Q: What are the target and the starting binder?

A: The target is a rhodanese domain-containing protein from Alphaproteobacteria: MYRLPLAAAAAVFLIAAAPADSPVGVQEPDGYWQGALHGYTPPTLKGATVVDAATLAKLVAERKPVLLDVSDLDRKPAGLPPGGLWFPVHRNIPGSTWLPGSGDGDLDASAQATLKARVAELTSGDLDRPVVTYCHPDCWGSWNLGKRLVGLGYRQVHWFPQGIDGWQEGHDTTGSRPDKQWAARPSATAGQ

The binder is a nanobody, numbered sequentially rather than by an antibody scheme: QVKLQESGGGLVQPGGSLRLSCASSVPLSKLLTMGWYRQAPGKQRELVAGILRDGSTKYADSVKGRFTISRDDAKNTVFLQMNSLTTEDTAVYYCNALRYLRGPTKGYWGQGTQVTVSS

Modelled complex:
């Protein structure tokens, strides 16, 4: 007659160290990815269509999708003094809305509400409007945002894992600034 | 990786001139910015002059009208012409370049060149 062992809850130590990179062959997590956002992703995203640059170019030309750039803000290099020459320029796919940090796995409730409202505005509330998420190769941020949009009921979510790096090999880019509504959310200044 | 090599520092009397050079191991077109910074003893490093990819320039107020930054893309070199030098210009002068490939922008520094303005 076997007694079931009592599962001891392991104490979770919160360490401020950088999260570990995801390994080659990582499978889709059940929820959002909570590890380092730079790392190998699965080749799939359940509920979304995975696209390459050629397919994305056709989609842009034919369907005018909502393009969501999930790339993080650049950071000022260590060692530049106050008043130093720091004018970062971000480039992305023309017509994109740039939402830095929108791909975080632990997006707080206020940021989630802002994201939902902003995407609803960009799509005019049409859940059949094609929506594309991207950042860079080996970037969990665009995977997480794609999963979130599937969960919000968008029926034509496209994930572009090659990101801006793949796009710019054969297509034009433009200078871009963070979306003003997204940047003005209650957590924006704390995240800078 | 970007390597920067400064030259042209030295000892000069007040009112004199020096020209600093900074040679880059990569074409200047691959850099976001290049600039000259200086650090006097006991002080923080400060911007002197900078030049962007589009050729636009920035100067500290204390050097405006006396110093001129320029670039020669064929030689991968940035210059700082320093005229009407004063003892307050005495410092180690550092060349800096910023480069972006895909990660965070990286800053690269030269070893520095001493400029001493003394009678």
């Amino acid at each position: 007659m076997y007694r079931l062992p009592l599962a001891a809850a392991a104490a979770v130590f919160l360490i401020a160290a950088a999260p570990a990179d995801s390994p080659v062959g990582v499978q889709e997590p059940d929820g959002y990815w909570q590890g380092a956002l730079h790392g190998y992703t699965p080749p799939t995203l359940k509920g979304a269509t995975v696209v390459d640059a050629a397919t994305l170019a056709k989609l842009v030309a034919e369907r005018k999708p909502v393009l969501l750039d999930v790339s993080d803000l650049d950071r000022k290099p260590a060692g530049l003094p106050p008043g130093g020459l720091w004018f970062p320029v971000h480039r992305n796919i023309p017509g994109s809305t740039w939402l830095p940090g929108s791909g975080d796995g632990d997006l707080d409730a206020s940021a989630q509400a802002t994201l939902k409202a902003r995407v609803a505005e960009l799509t005019s509330g049409d859940l059949d409007r094609p929506v594309v998420t991207y950042c860079h190769p080996d970037c969990w941020g665009s995977w997480n945002l794609g999963k979130r949009l599937v969960g919000l009921g968008y029926r034509q979510v496209h994930w572009f894992p090659q990101g801006i790096d793949g796009w710019q090999e054969g297509h034009d880019t433009t200078g871009s600034r963070p979306d003003k509504q997204w940047a003005a959310r209650p957590s924006a200044t704390a995240g800078q | 990786q970007v390597k920067l090599q400064e030259s042209g520092g030295g000892l000069v009397q007040p009112g004199g001139s020096l020209r600093l050079s900074c040679a880059s191991s990569v074409p200047l077109s691959k850099l976001l910015t290049m600039g000259w910074y200086r650090q006097a003893p006991g002080k923080q490093r400060e911007l002197v002059a900078g030049i962007l990819r589009d050729g636009s320039t920035k100067y500290a107020d204390s050097v405006k009208g006396r110093f001129t930054i320029s670039r020669d893309d064929a030689k991968n070199t940035v210059f700082l012409q320093m005229n009407s030098l004063t003892t307050e210009d005495t410092a180690v002068y550092y060349c800096n370049a910023l480069r972006y490939l895909r990660g965070p922008t990286k800053g690269y520094w030269g070893q520095g060149t001493q400029v001493t303005v003394s009678s």

All structures and outcomes here are computed, not measured.

Q: What is the site like?

A: It is mostly loops. The target's hydrophobic stretch from P77 to F87 meets the binder's Y37, K58, L98 and W109, among others. The binder's CDR3 loop also reaches target D74 and P137, in a more polar region that includes helical D165 and E169.

Q: What happens when CDR3 takes the swaps L101Y and G107A?

A: Predicted affinity increases, and this candidate becomes the current lead. A107 rests against target P77, which glycine only grazed, and Y101 brushes target D165, where leucine had no steady partner. Binder Y37 loses target L80. Either swap could be responsible for the gain.

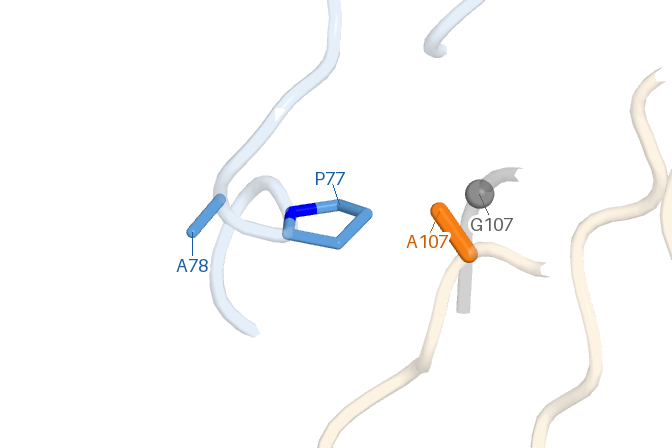
G107A beside target P77 and A78, with the old side chain gray, the new one orange and target residues blue. Each close-up shows one of several predicted models, with close polar atoms joined by dashes; the discussion ignores those that don't recur across predictions.

Q: What about L98F with R102H?

A: Predicted affinity decreases sharply. In the lead, L98 lies against target L80 and W86, while R102 touches target P137, forms a salt bridge with D138 and hydrogen-bonds through its backbone to D165. The candidate cannot be placed reliably, and neither swap can be blamed alone.

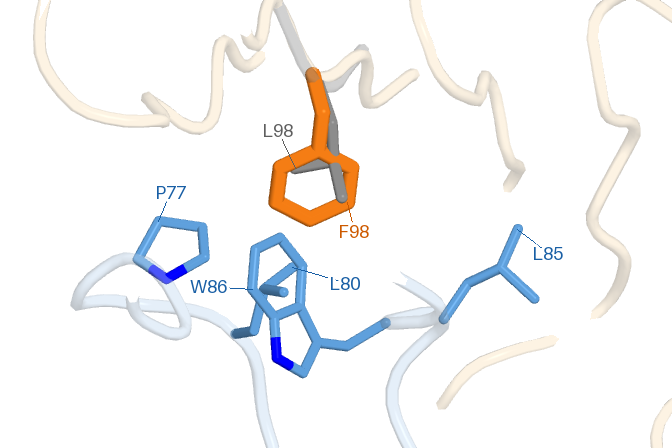
L98F laid onto the earlier design's pose, with target P77, L80, L85 and W86.

Q: And R102G by itself?

A: It decreases predicted affinity. Glycine gives up arginine's contacts, including the backbone bond to target D165, and only skims H136 and I164. A new hydrogen bond from binder Y100 to target H90 apparently fails to compensate.

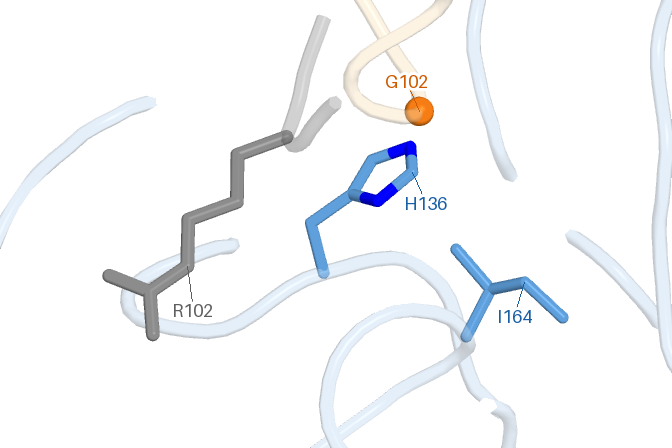
R102G near target H136 and I164, with the old binder laid onto the new pose.

Q: How does T105S fare?

A: Predicted affinity decreases. T105 hydrogen-bonds to target D74 through both backbone and side chain, and leans on W86. Serine keeps a hydroxyl but loses those bonds, and binder L98 parts from W86, although new contacts form at target R91 and T173. Threonine's methyl group probably helps seat the loop.

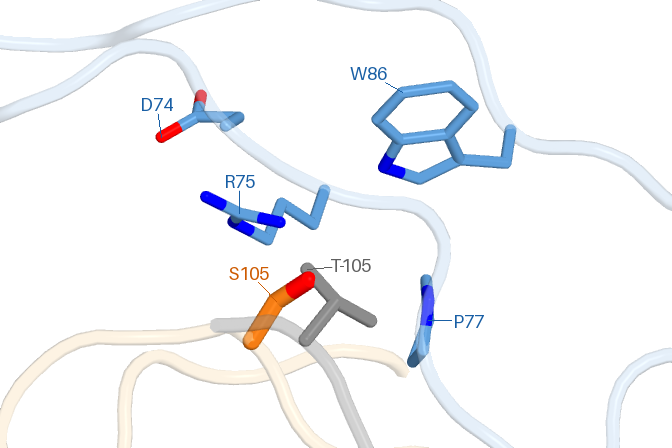
T105S with target D74, R75, P77 and W86.

Q: Suppose G50N, in CDR2, is combined with R102G?

A: The pair decreases predicted affinity. N50 hydrogen-bonds to the backbone of target L85, which glycine hardly reached, but binder Y37 loses its own bond there. G102 again lacks arginine's contacts, including the D165 bond. Since R102G alone also costs affinity in this model, N50's effect is unclear.

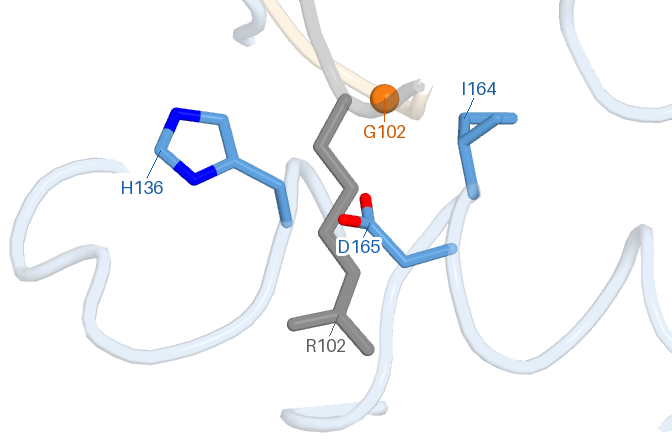
R102G near target H136, I164 and D165, with the old binder laid onto the new pose.

Q: What does P104R do?

A: Predicted affinity increases, making this the current lead. Proline only grazed target D74, and arginine sits near the like charge of target R75, which hardly explains a gain. Elsewhere, binder K30 forms a salt bridge with target E169, and binder Y100 trades target H136 for I164. Removing the rigid proline may let the loop settle differently.

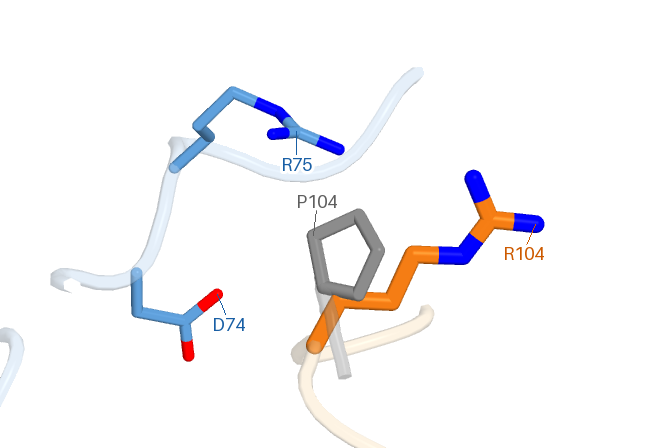
P104R beside target D74 and R75.

Q: What comes of L98G?

A: There is a large decrease in predicted affinity. Glycine has no side chain to replace leucine against target L80 and W86, and no dependable pose emerges. That suggests L98 is a hydrophobic anchor.

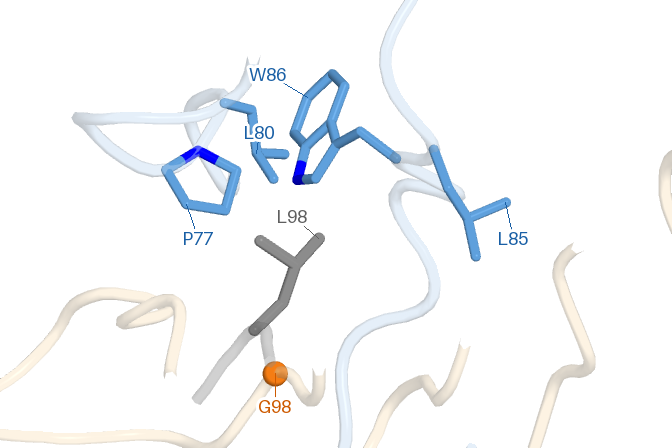
L98G with target P77, L80, L85 and W86.

Q: And R104V?

A: Predicted affinity is about unchanged, so R104 stays. Valine removes the like-charge pairing with target R75 and only brushes D74. With such different side chains performing alike, the earlier gain probably came from losing proline.

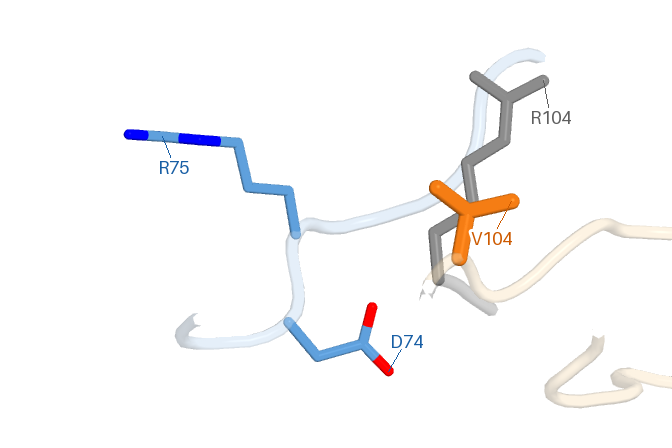
R104V beside target D74 and R75.

Q: How about A107H?

A: Predicted affinity decreases steeply. Histidine keeps alanine's contact with target P77 and adds L80, but binder L98 loses L80 and binder R102 loses target P137. The larger ring seems to crowd out the anchoring leucine.

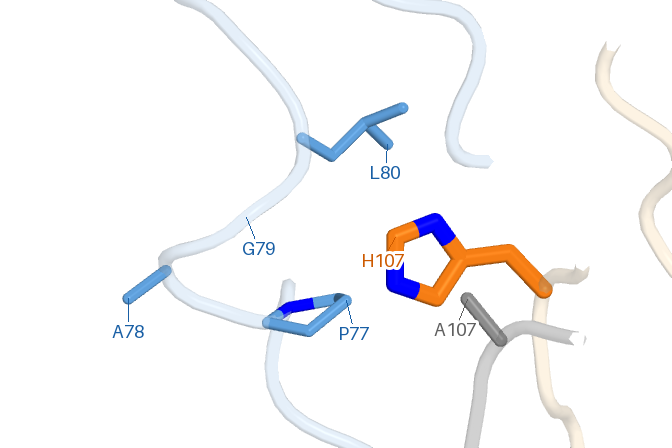
A107H with target P77, A78, G79 and L80.

Q: What follows from R102Y?

A: Predicted affinity holds roughly steady, and the lead stands. Tyrosine gives up the salt bridge but lies against target H38, P137 and D138, and keeps the backbone bond to D165. The positive charge appears dispensable.

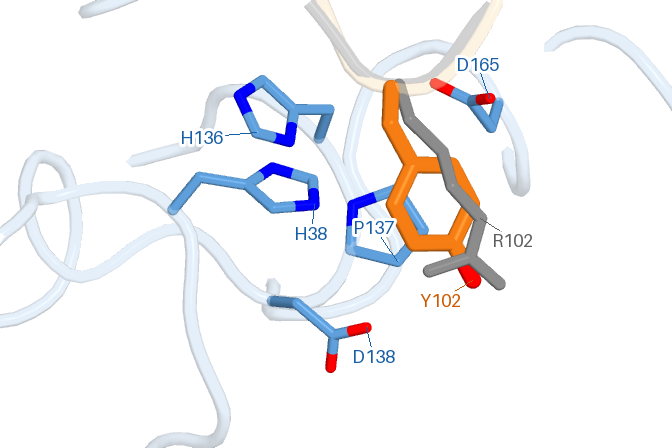
R102Y with target H38, H136, P137, D138 and D165.

Q: And R102G, made in the current lead?

A: Here predicted affinity increases, and the candidate becomes the current lead. Glycine loses target P137 and D138 but now keeps the backbone bond to D165, while binder Y101 settles against that same aspartate. The only sequence difference from the earlier R102G candidate is P104R. Plausibly, the loop without proline can hold this bond with no help from a side chain at 102.

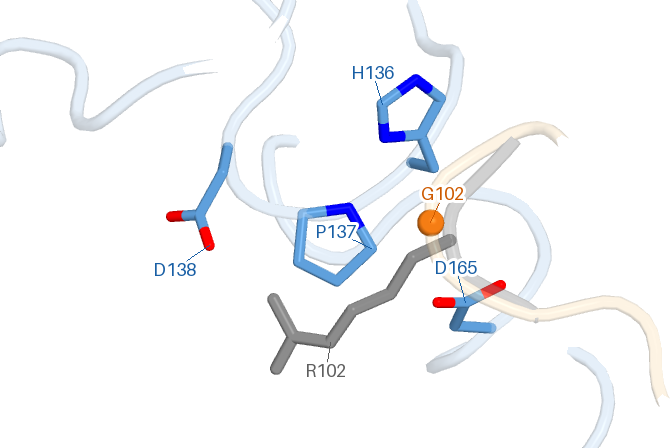
R102G with target H136, P137, D138 and D165.

Q: What about G103I?

A: It brings a large decrease in predicted affinity. Isoleucine presses against target H38 and H136, where glycine only skimmed H136. Binder Y100 gains hydrogen bonds but leaves target I164, and the backbone bonds from binder G102 to D165 and T105 to D74 both disappear. The added bulk probably displaces the loop.

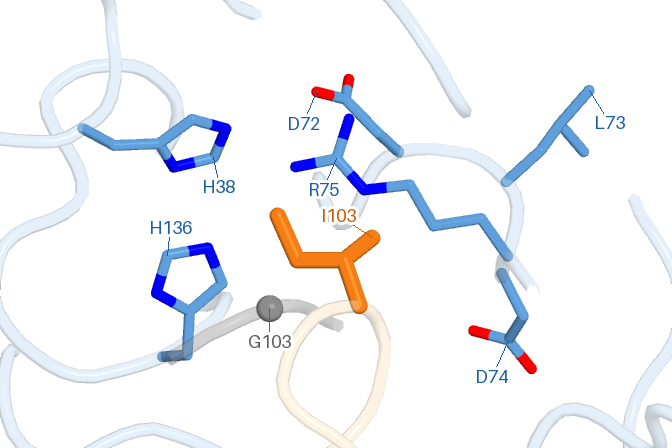
G103I with target H38, D72, L73, D74, R75 and H136.

Q: In CDR2, what does L52F do?

A: Predicted affinity barely moves. Leucine touches target L85 and F87, whereas phenylalanine only grazes L85. Binder T33 also loses L85 and binder L98 loses target W86, so the contacts do not explain the even result. L52 stays.

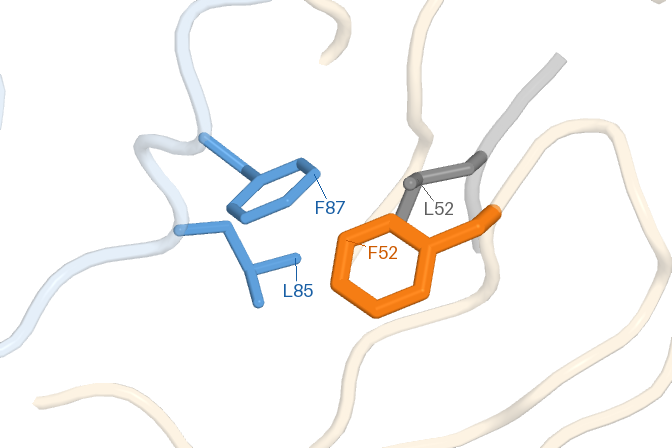
L52F beside target L85 and F87.

Q: And Y100F?

A: Predicted affinity decreases. Phenylalanine keeps tyrosine's contacts with target D74 and I164 and adds a backbone hydrogen bond to Q168, so the contacts offer no explanation. The hydroxyl may simply suit these polar surroundings.

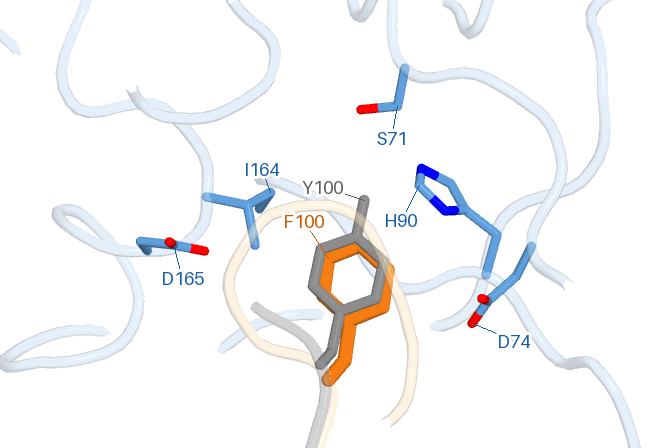
Y100F with target S71, D74, H90, I164 and D165.

Q: How does L52I compare?

A: It leaves predicted affinity about the same. Isoleucine, branched closer to the backbone, keeps target F87 and lets go of L85.

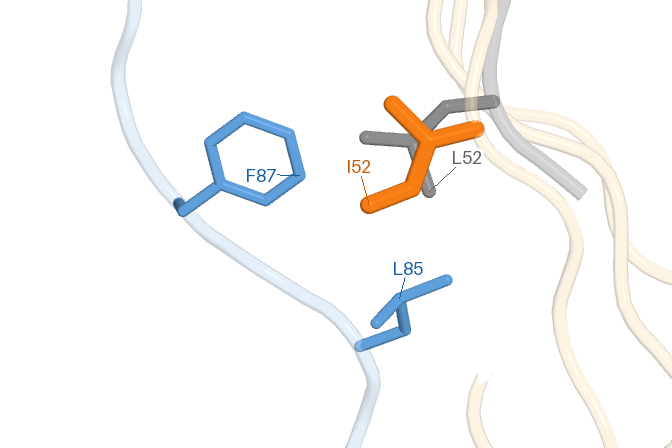
L52I beside target L85 and F87.

Q: And L52M?

A: Again, predicted affinity is essentially unchanged. The flexible methionine does the reverse, keeping target L85 and losing F87.

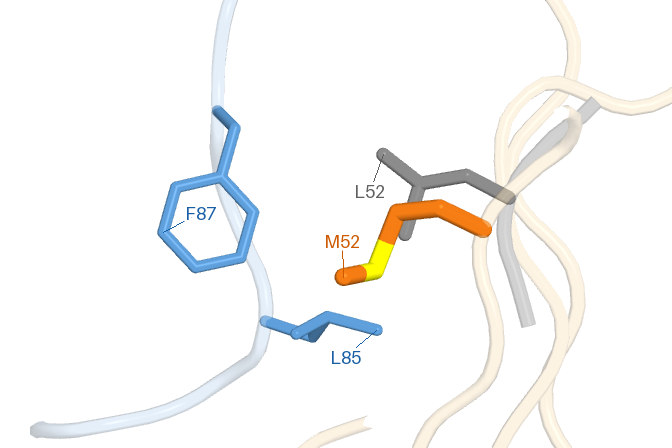
L52M beside target L85 and F87.

Q: What about L52V?

A: No real change in predicted affinity results. The smaller valine retains only target F87. This position seems to tolerate varied hydrophobic shapes, and the lead keeps leucine.

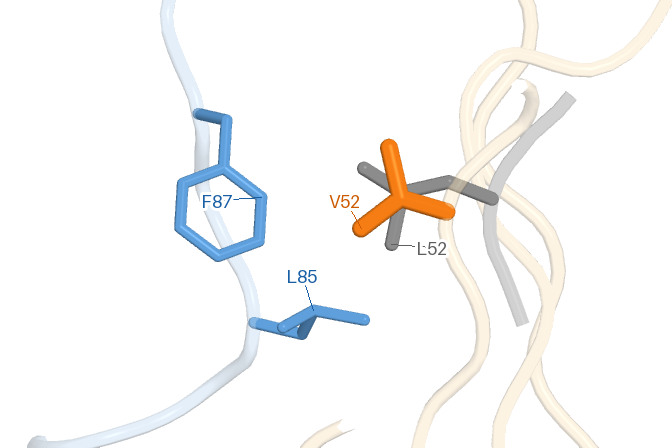
L52V beside target L85 and F87.

Q: What happens with R99N and G103L together?

A: Predicted affinity decreases. Binder position 99 shifts from brushing target E169 to brushing Q168, and L103 reaches target L37, H38, H136 and C139. Binder R53 gains a bond to Q168, but binder Y100 loses target D74 and Y101 loses D165. Bulk at 103 may again shift the loop, though the two swaps are not separated.

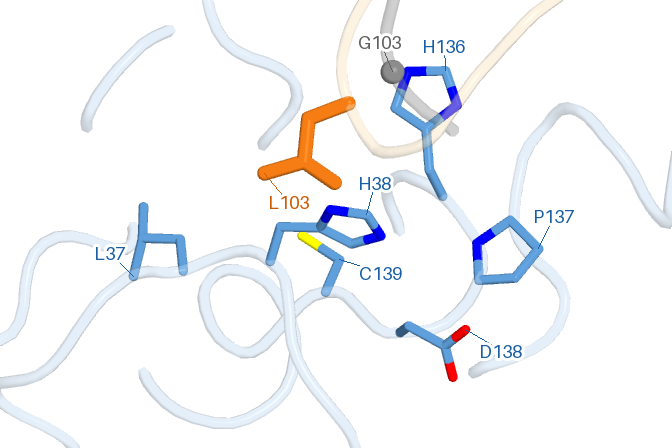
G103L with target L37, H38, H136, P137, D138 and C139.

Q: Which design is best overall?

A: The one carrying L101Y, R102G, P104R and G107A. Its predicted affinity is far higher than the start's, and its modelled interface is moderately confident.

Its sequence is: QVKLQESGGGLVQPGGSLRLSCASSVPLSKLLTMGWYRQAPGKQRELVAGILRDGSTKYADSVKGRFTISRDDAKNTVFLQMNSLTTEDTAVYYCNALRYYGGRTKAYWGQGTQVTVSS

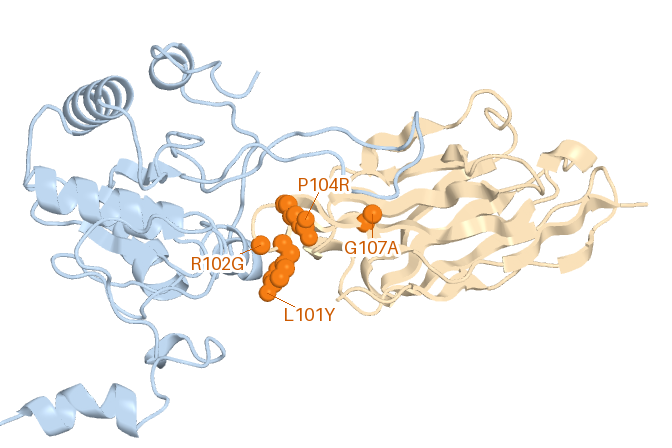
The whole final complex, with the target pale blue, the binder pale orange and side chains that differ from the start as orange spheres.

Q: What does this target want from a binder?

A: The predictions favor hydrophobic cover for its L80, L85, W86 and F87. Binder L98 appears central, supported by Y37 and W109, while position 52 accepts several hydrophobic side chains. A small residue at binder 107, alanine here, fits against target P77.

On the polar side, they favor threonine at binder 105 to bond with target D74, tyrosine at 100 against D74 and I164, and a backbone bond from 102 to D165. The best design also places binder Y101 against D165 and binder K30 opposite E169. Arginine or valine serves at 104, and glycine at 102 is favored only with the proline at 104 replaced.

They disfavor stripping the side chain from 98, adding bulk at 103 or 107, and trimming T105 to serine or Y100 to phenylalanine. Extra contacts seem to count for little when they dislodge the loop's existing ones.